User: I'm trying to learn what makes a binder better against one target, a putative quinol monooxygenase from Oxalobacteraceae. Its sequence, possibly one domain of the protein, is: MQELIVIATLSAKPGHEAVIKAAVERIVPPTRAEDGCTRYDPHIDLEHPGRYVIVEAWRDAEAHQRHLATPHFLELVKTIDGLADIQILKLNQLL
The starting binder is a nanobody: EVQLVESGGGVVQPGGSLRLSCVASRIISNLDMMAWYRQTPGNQRDWLATIVLEDITMYADSVKGRFTVSRDNAKNTVYLQMNSLRPEDTALYYCRDYFNGYWGQGTLVTVSS

Predicted starting complex, target first:
Amino acid sequence: MQELIVIATLSAKPGHEAVIKAAVERIVPPTRAEDGCTRYDPHIDLEHPGRYVIVEAWRDAEAHQRHLATPHFLELVKTIDGLADIQILKLNQLL
Amino acid sequence: EVQLVESGGGVVQPGGSLRLSCVASRIISNLDMMAWYRQTPGNQRDWLATIVLEDITMYADSVKGRFTVSRDNAKNTVYLQMNSLRPEDTALYYCRDYFNGYWGQGTLVTVSS
């Protein structure tokens, strides 16, 4: 069965870039330790300061859903609310 | 594209109750995280409640104990049960598909004596 690929984009509102960057950095170690997380790699968009992109791979959709219920994910949501937008793209690898 | 349609707004007396609904269109979307906001004229949208997955909920202090968010995944619908309504709850109420950044058009709630 194919892994679930997730692209998460966090777009900080002006003036909040550093707070959002720190929040992204904080979530990485506990997320990488989750059962079913096979990849969790944050990136900075070279063309848009304050846009952070996380490339994720999960064993299956249930593993990603369990991630959404973790304390570290819910803390990220509380931290970024009002300061950034988040968008999630769920993908199957094509080739 | 995902479309969100709110309904259930109306005029109610102080102390009354309303149930708002937010129906997602037939477009397949990530409905794992849905939220309710409200807005009065000239102000930013205020966050009220969030539901994650089936039953993980969070509430703003201003509505905790009076409002309950819930969902019916078979109907692609999120609900906001509003009890003990006050005149300051008068606002345009929006649901949000948090992960896709999509907003509904809003449903008006008026609480007046």
How does it sit?

Reply: It lays all three CDRs over a helical stretch, a loop and a strand of the target. In CDR1, Met33 touches the target's Val77, while Asp32 forms a salt bridge with Lys90. In CDR2, Val52, Leu53, Ile56 and Met58 rest on the helices. In CDR3, Arg96 pairs with the target's Asp85, and Tyr98 and Phe99 cover hydrophobic residues. Residues are numbered sequentially along each chain. All structures here are models, and every effect on binding is a computed interface score, not an experimental result.

User: Take phenylalanine in place of Met33, in CDR1. What happens?

Reply: It is predicted to bind far better, and becomes the best design so far. Met33 touches only the target's Val77; Phe33 reaches Phe73, Val77, Ile86 and Ile88. The binder also shifts, losing Asp32's salt bridge with Lys90 and Tyr37's hydrogen bond to Asp81, while Thr50 gains a bond to Asp81. The broader greasy contact probably outweighs the losses.

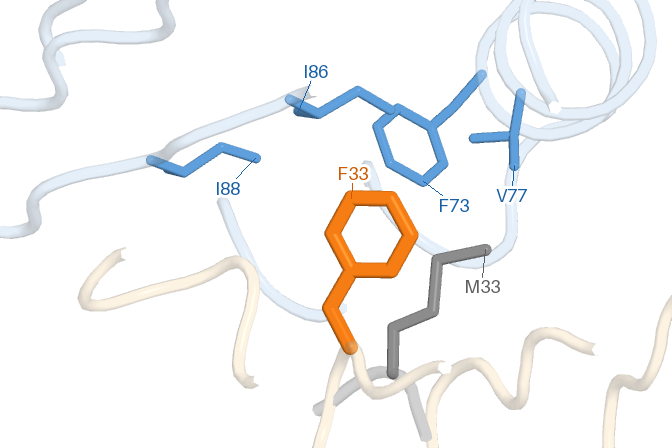
Phenylalanine (orange) in place of Met33 (gray), with the target's Phe73, Val77, Ile86 and Ile88 in blue. Each close-up shows one of several predicted models, with close polar atoms joined by dashes; the description keeps to bonds found in a majority of the models.

User: On that design, what about isoleucine in place of Phe33 together with isoleucine in place of Val52 in CDR2?

Reply: This candidate comes out far behind in the prediction, so Phe33 and Val52 stay. Ile33 keeps only the target's Phe73 of the four residues Phe33 touches. Ile52 still reaches Leu74 and adds Leu68, and the Asp32 salt bridge returns, yet none of this rescues the score. The smaller, non-aromatic side chain at 33 may be the problem, but the pair can't be separated.

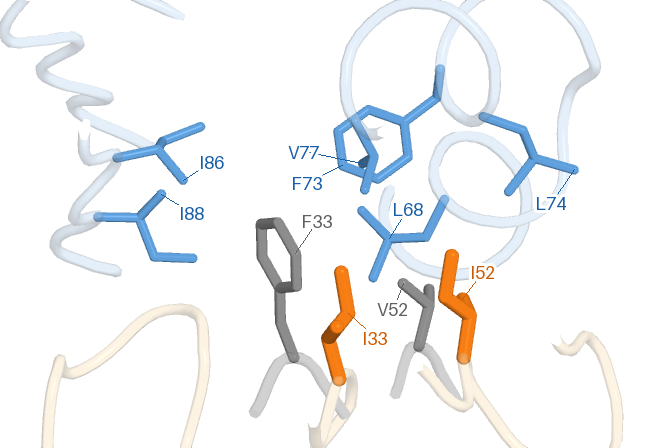
Isoleucine in place of Phe33 and of Val52, near the target's Leu68, Phe73, Leu74, Val77, Ile86 and Ile88.

User: Next, two CDR2 mutations: glycine in place of Leu53 and leucine in place of Met58.

Reply: Together they rank far worse, and neither is kept. Leu53 lies against the target's Gln65, Leu68 and Ala69; Gly53, with no side chain, holds no lasting contact. Leu58 exchanges Val77 and Lys78 for Leu74. The binder shifts too, and Phe33 loses Ile86 and Ile88. Lost hydrophobic cover is a likely reason, though the share of each mutation is unknown.

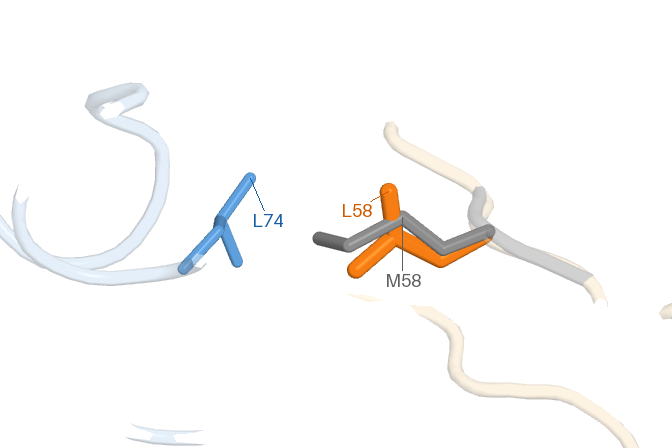
Leucine in place of Met58, near the target's Leu74.

User: Now CDR3: tryptophan in place of Phe99?

Reply: A large predicted loss, so Phe99 remains. Phe99 sits among the target's His64, Leu68, Ile88 and Lys90. Trp99 keeps all but Leu68, and Tyr98 gains a hydrogen bond to Asp81. The contacts explain only part of so large a drop; the bulkier ring may simply fit less well.

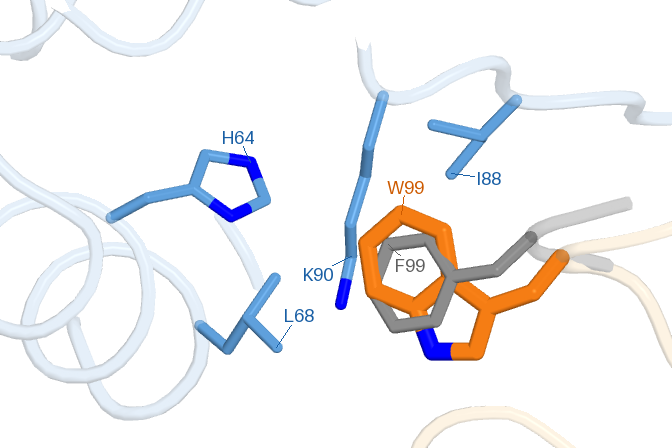
Tryptophan in place of Phe99, beside the target's His64, Leu68, Ile88 and Lys90.

User: And threonine in place of Phe33 with phenylalanine in place of Arg96?

Reply: The pair is predicted to be very harmful, and the best design so far is unchanged. Before the change, Phe33 fills its hydrophobic site, and Arg96 forms a salt bridge with the target's Asp85 and a hydrogen bond to the backbone of Ile86. Afterwards the model settles on no reliable arrangement, so new contacts can't be read. Phe96 has no charge to pair with Asp85, and Thr33 is smaller and more polar; either could contribute.

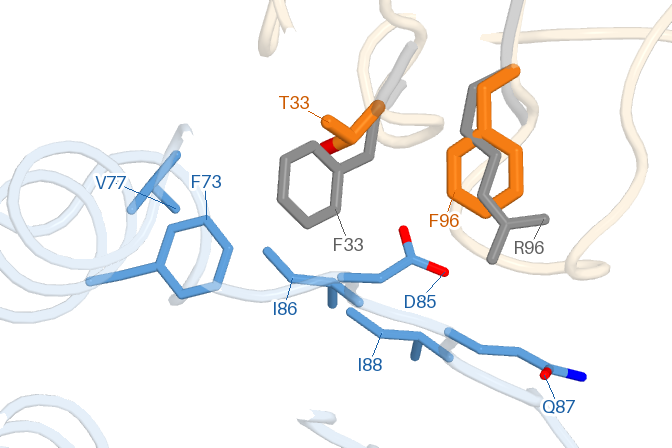
Threonine in place of Phe33 and phenylalanine in place of Arg96, near the target's Phe73, Val77, Asp85, Ile86, Gln87 and Ile88.

User: What if glycine takes the place of Phe99?

Reply: It ranks far worse and is dropped. Gly99 only grazes the target's Ile88 and Lys90, and contact with His64 and Leu68 disappears. Removing the whole side chain plausibly leaves this hydrophobic patch uncovered.

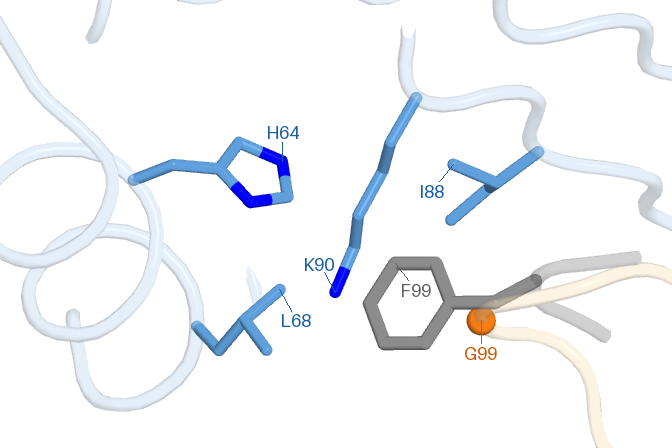
Glycine in place of Phe99, beside the target's His64, Leu68, Ile88 and Lys90.

User: Consider tyrosine in place of Arg96 and arginine in place of Tyr98.

Reply: That candidate is predicted to bind much worse, so both original residues stay. Arg96 holds Asp85, while Tyr98 lies on the target's Ile86 and shares a backbone-to-backbone hydrogen bond with Ile88. With both changed, the predicted placement is too uncertain to interpret. Losing the positive charge opposite Asp85 may matter, but the two mutations are tested only together.

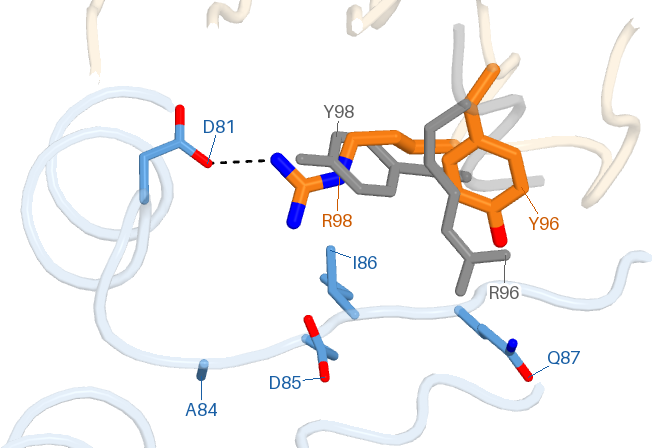
Tyrosine in place of Arg96 and arginine in place of Tyr98, near the target's Asp81, Ala84, Asp85, Ile86 and Gln87.

User: Further along CDR3, isoleucine in place of Gly101?

Reply: It is predicted to be harmless, with essentially no change, and the best design so far stands. Gly101 just grazes the target's Gln87, whereas Ile101 makes fuller contact. That extra contact brings no predicted benefit, perhaps because a greasy side chain gains little from a polar one.

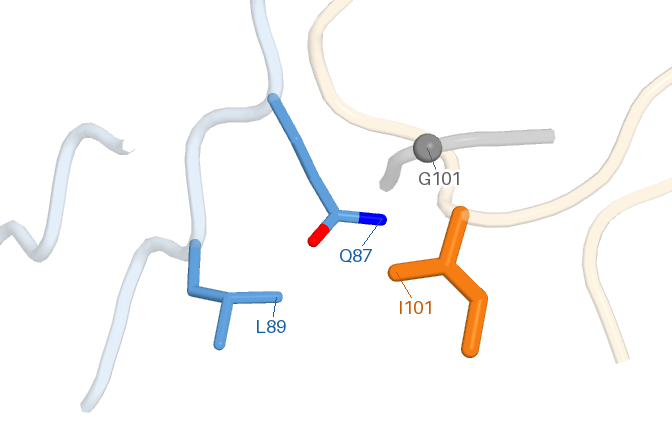
Isoleucine in place of Gly101, near the target's Gln87 and Leu89.

User: Back in CDR2, serine in place of Val52?

Reply: Much worse in the prediction, so valine stays. Val52 rests on the target's Leu74. With Ser52 the model no longer gives a dependable pose. A small polar side chain is a poor match for leucine, which may be why.

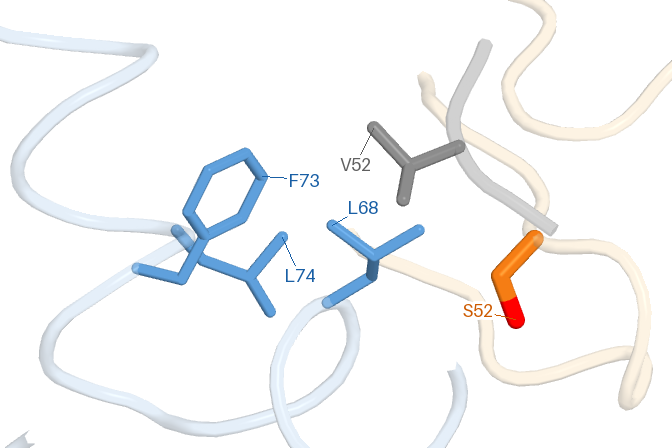
Serine in place of Val52, near the target's Leu68, Phe73 and Leu74.

User: What about tyrosine in place of Ile56, in CDR2, plus tryptophan in place of Phe99?

Reply: The combination falls far behind, and neither mutation is carried forward. Ile56 touches the target's Leu74, and Phe99 has its four usual neighbors; the new arrangement is not reliably predicted. Trp99 is also strongly unfavorable by itself, so this result says little about Tyr56.

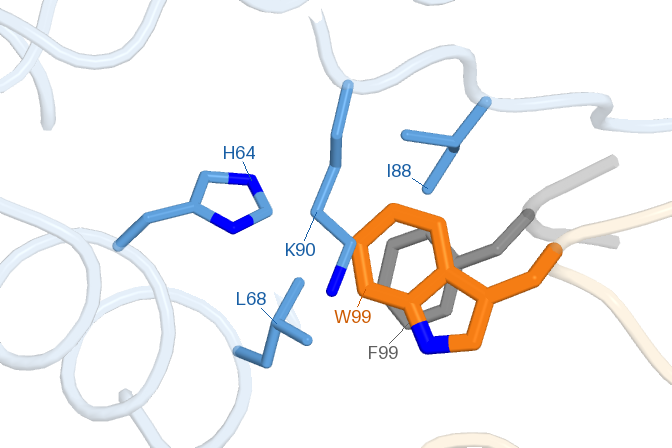
Tryptophan in place of Phe99, from the candidate that also changes Ile56, beside the target's His64, Leu68, Ile88 and Lys90.

User: Then phenylalanine in place of Met58, in CDR2?

Reply: This one comes out ahead in the prediction and becomes the best design so far, now carrying Phe33 and Phe58. Both Met58 and Phe58 lie on the target's Val77 and Lys78, so the contact list doesn't explain the gain. A flat aromatic ring may cover that surface better.

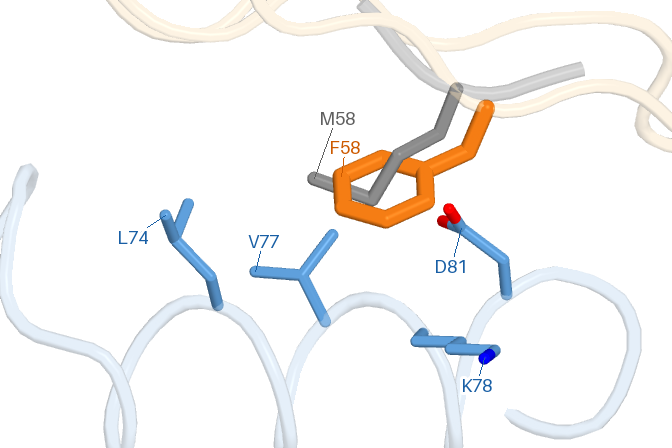
Phenylalanine in place of Met58, near the target's Leu74, Val77, Lys78 and Asp81.

User: With Phe58 in place, try asparagine for Tyr98.

Reply: It ranks worse, and Tyr98 stays. Asn98 still touches the target's Ile86 and keeps the backbone bond with Ile88. The losses are nearby: Arg96 no longer pairs with Asp85, and Phe99 lets go of His64 and Lys90. Those losses, along with the smaller, more polar side chain, may account for the drop.

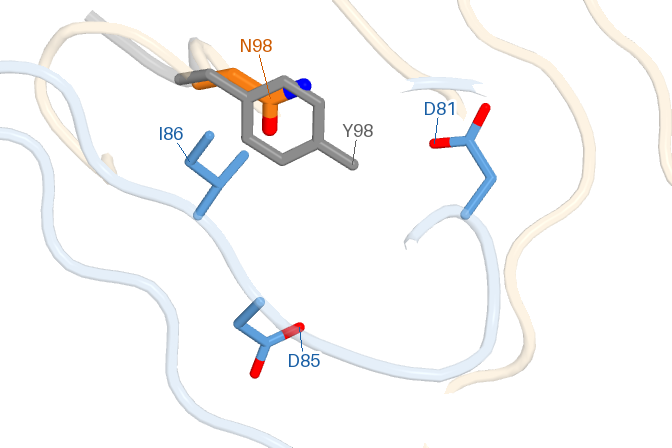
Asparagine in place of Tyr98, near the target's Asp81, Asp85 and Ile86.

User: How about tyrosine in place of Ile56 with glycine in place of Asn100, in CDR3?

Reply: The pair is predicted to bind better, and both mutations join the best design so far. Ile56 touches the target's Leu74; Tyr56 covers Ala69 as well. Gly100 keeps the backbone-to-backbone hydrogen bond with Ile88 and adds one from its own backbone to Gln87. Either change could help, but the gain belongs to the pair.

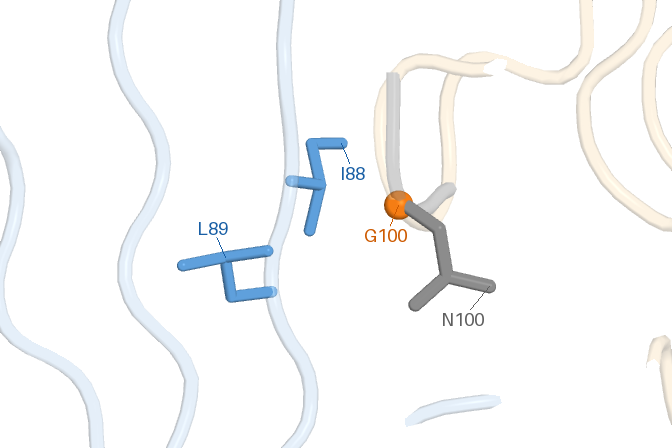
Glycine in place of Asn100, near the target's Ile88 and Leu89.

User: From there, valine in place of Tyr98 and asparagine in place of Phe99?

Reply: A large predicted loss; both aromatic residues remain. Tyr98 and Phe99 together cover the target's His64, Leu68, Ile86, Ile88 and Lys90, and the changed pair gives no trustworthy pose. Swapping two aromatic rings for smaller side chains probably costs hydrophobic contact, though the blame can't be divided.

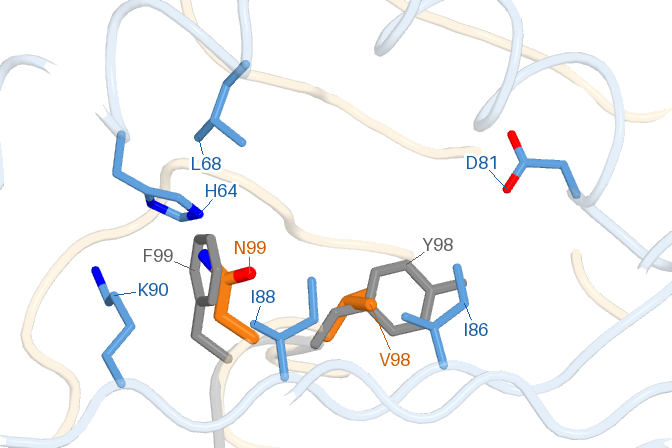
Valine in place of Tyr98 and asparagine in place of Phe99, near the target's His64, Leu68, Asp81, Ile86, Ile88 and Lys90.

User: And alanine alone in place of Phe99?

Reply: Far worse again, so the design is unchanged. The model can't place Ala99 and its surroundings with confidence. Alanine is hydrophobic but small, probably too small to replace the ring's contacts with His64, Leu68, Ile88 and Lys90.

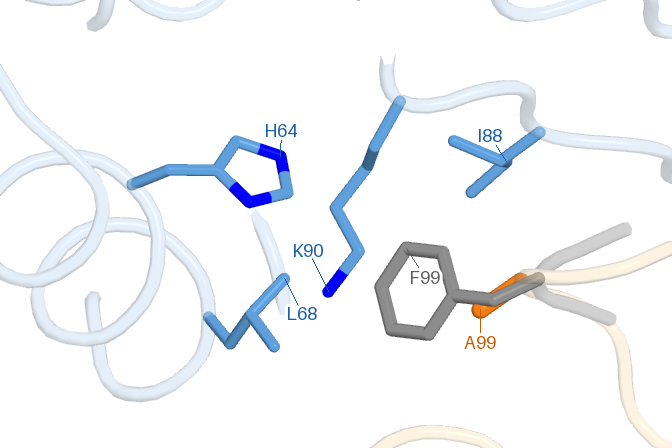
Alanine in place of Phe99, beside the target's His64, Leu68, Ile88 and Lys90.

User: Last, methionine in place of Phe58 and asparagine in place of Gly100?

Reply: Together they are predicted to be harmful, and are not adopted. Met58 touches the same target residues as Phe58: Leu74, Val77 and Lys78. Asn100, however, only skims Gln87 and Ile88, without Gly100's backbone hydrogen bonds. Their loss may contribute, but the two effects aren't separated.

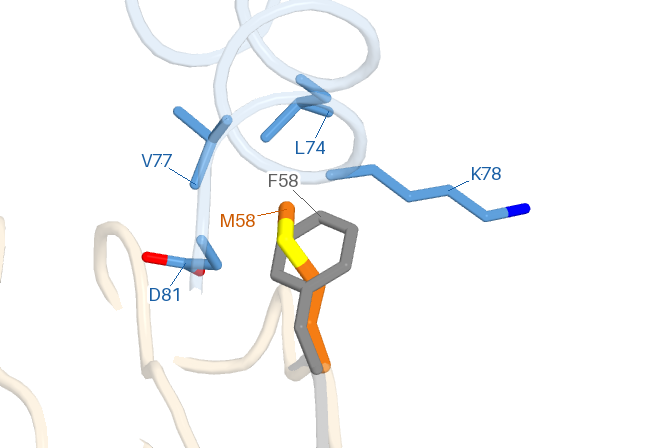
Methionine in place of Phe58, near the target's Leu74, Val77, Lys78 and Asp81.

User: So which design finishes best, and what does this target want?

Reply: The overall best carries Phe33, Tyr56, Phe58 and Gly100, and is predicted to bind far better than the start: EVQLVESGGGVVQPGGSLRLSCVASRIISNLDFMAWYRQTPGNQRDWLATIVLEDYTFYADSVKGRFTVSRDNAKNTVYLQMNSLRPEDTALYYCRDYFGGYWGQGTLVTVSS

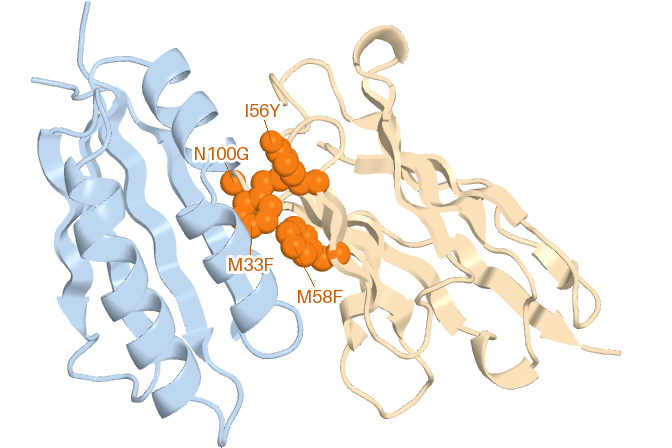
The whole modelled complex, target in pale blue and binder in pale orange, with the side chains that differ from the start as orange spheres.

The predictions favor aromatic side chains over the target's hydrophobic surface. At 33, phenylalanine clearly beats methionine, and the candidates with isoleucine or threonine there also fall behind, though each carries a second mutation. At 99, phenylalanine looks closely matched: glycine and alanine are too small, and tryptophan does no better. Phenylalanine at 58 is favored over methionine. Tyrosine at 56 looks promising, but is only seen to help alongside Gly100.

Keep Val52, since serine there is strongly unfavorable, and keep Tyr98, since asparagine ranks worse. Leu53 and Arg96 are best kept too, more tentatively, because they change only in pairs; Arg96 offers a positive charge to the target's Asp85. At 100, glycine is compatible with backbone hydrogen bonds to Gln87 and Ile88. Avoid small or polar replacements at the hydrophobic contacts, and don't assume that more contact means better binding: Ile101 adds contact with no predicted gain.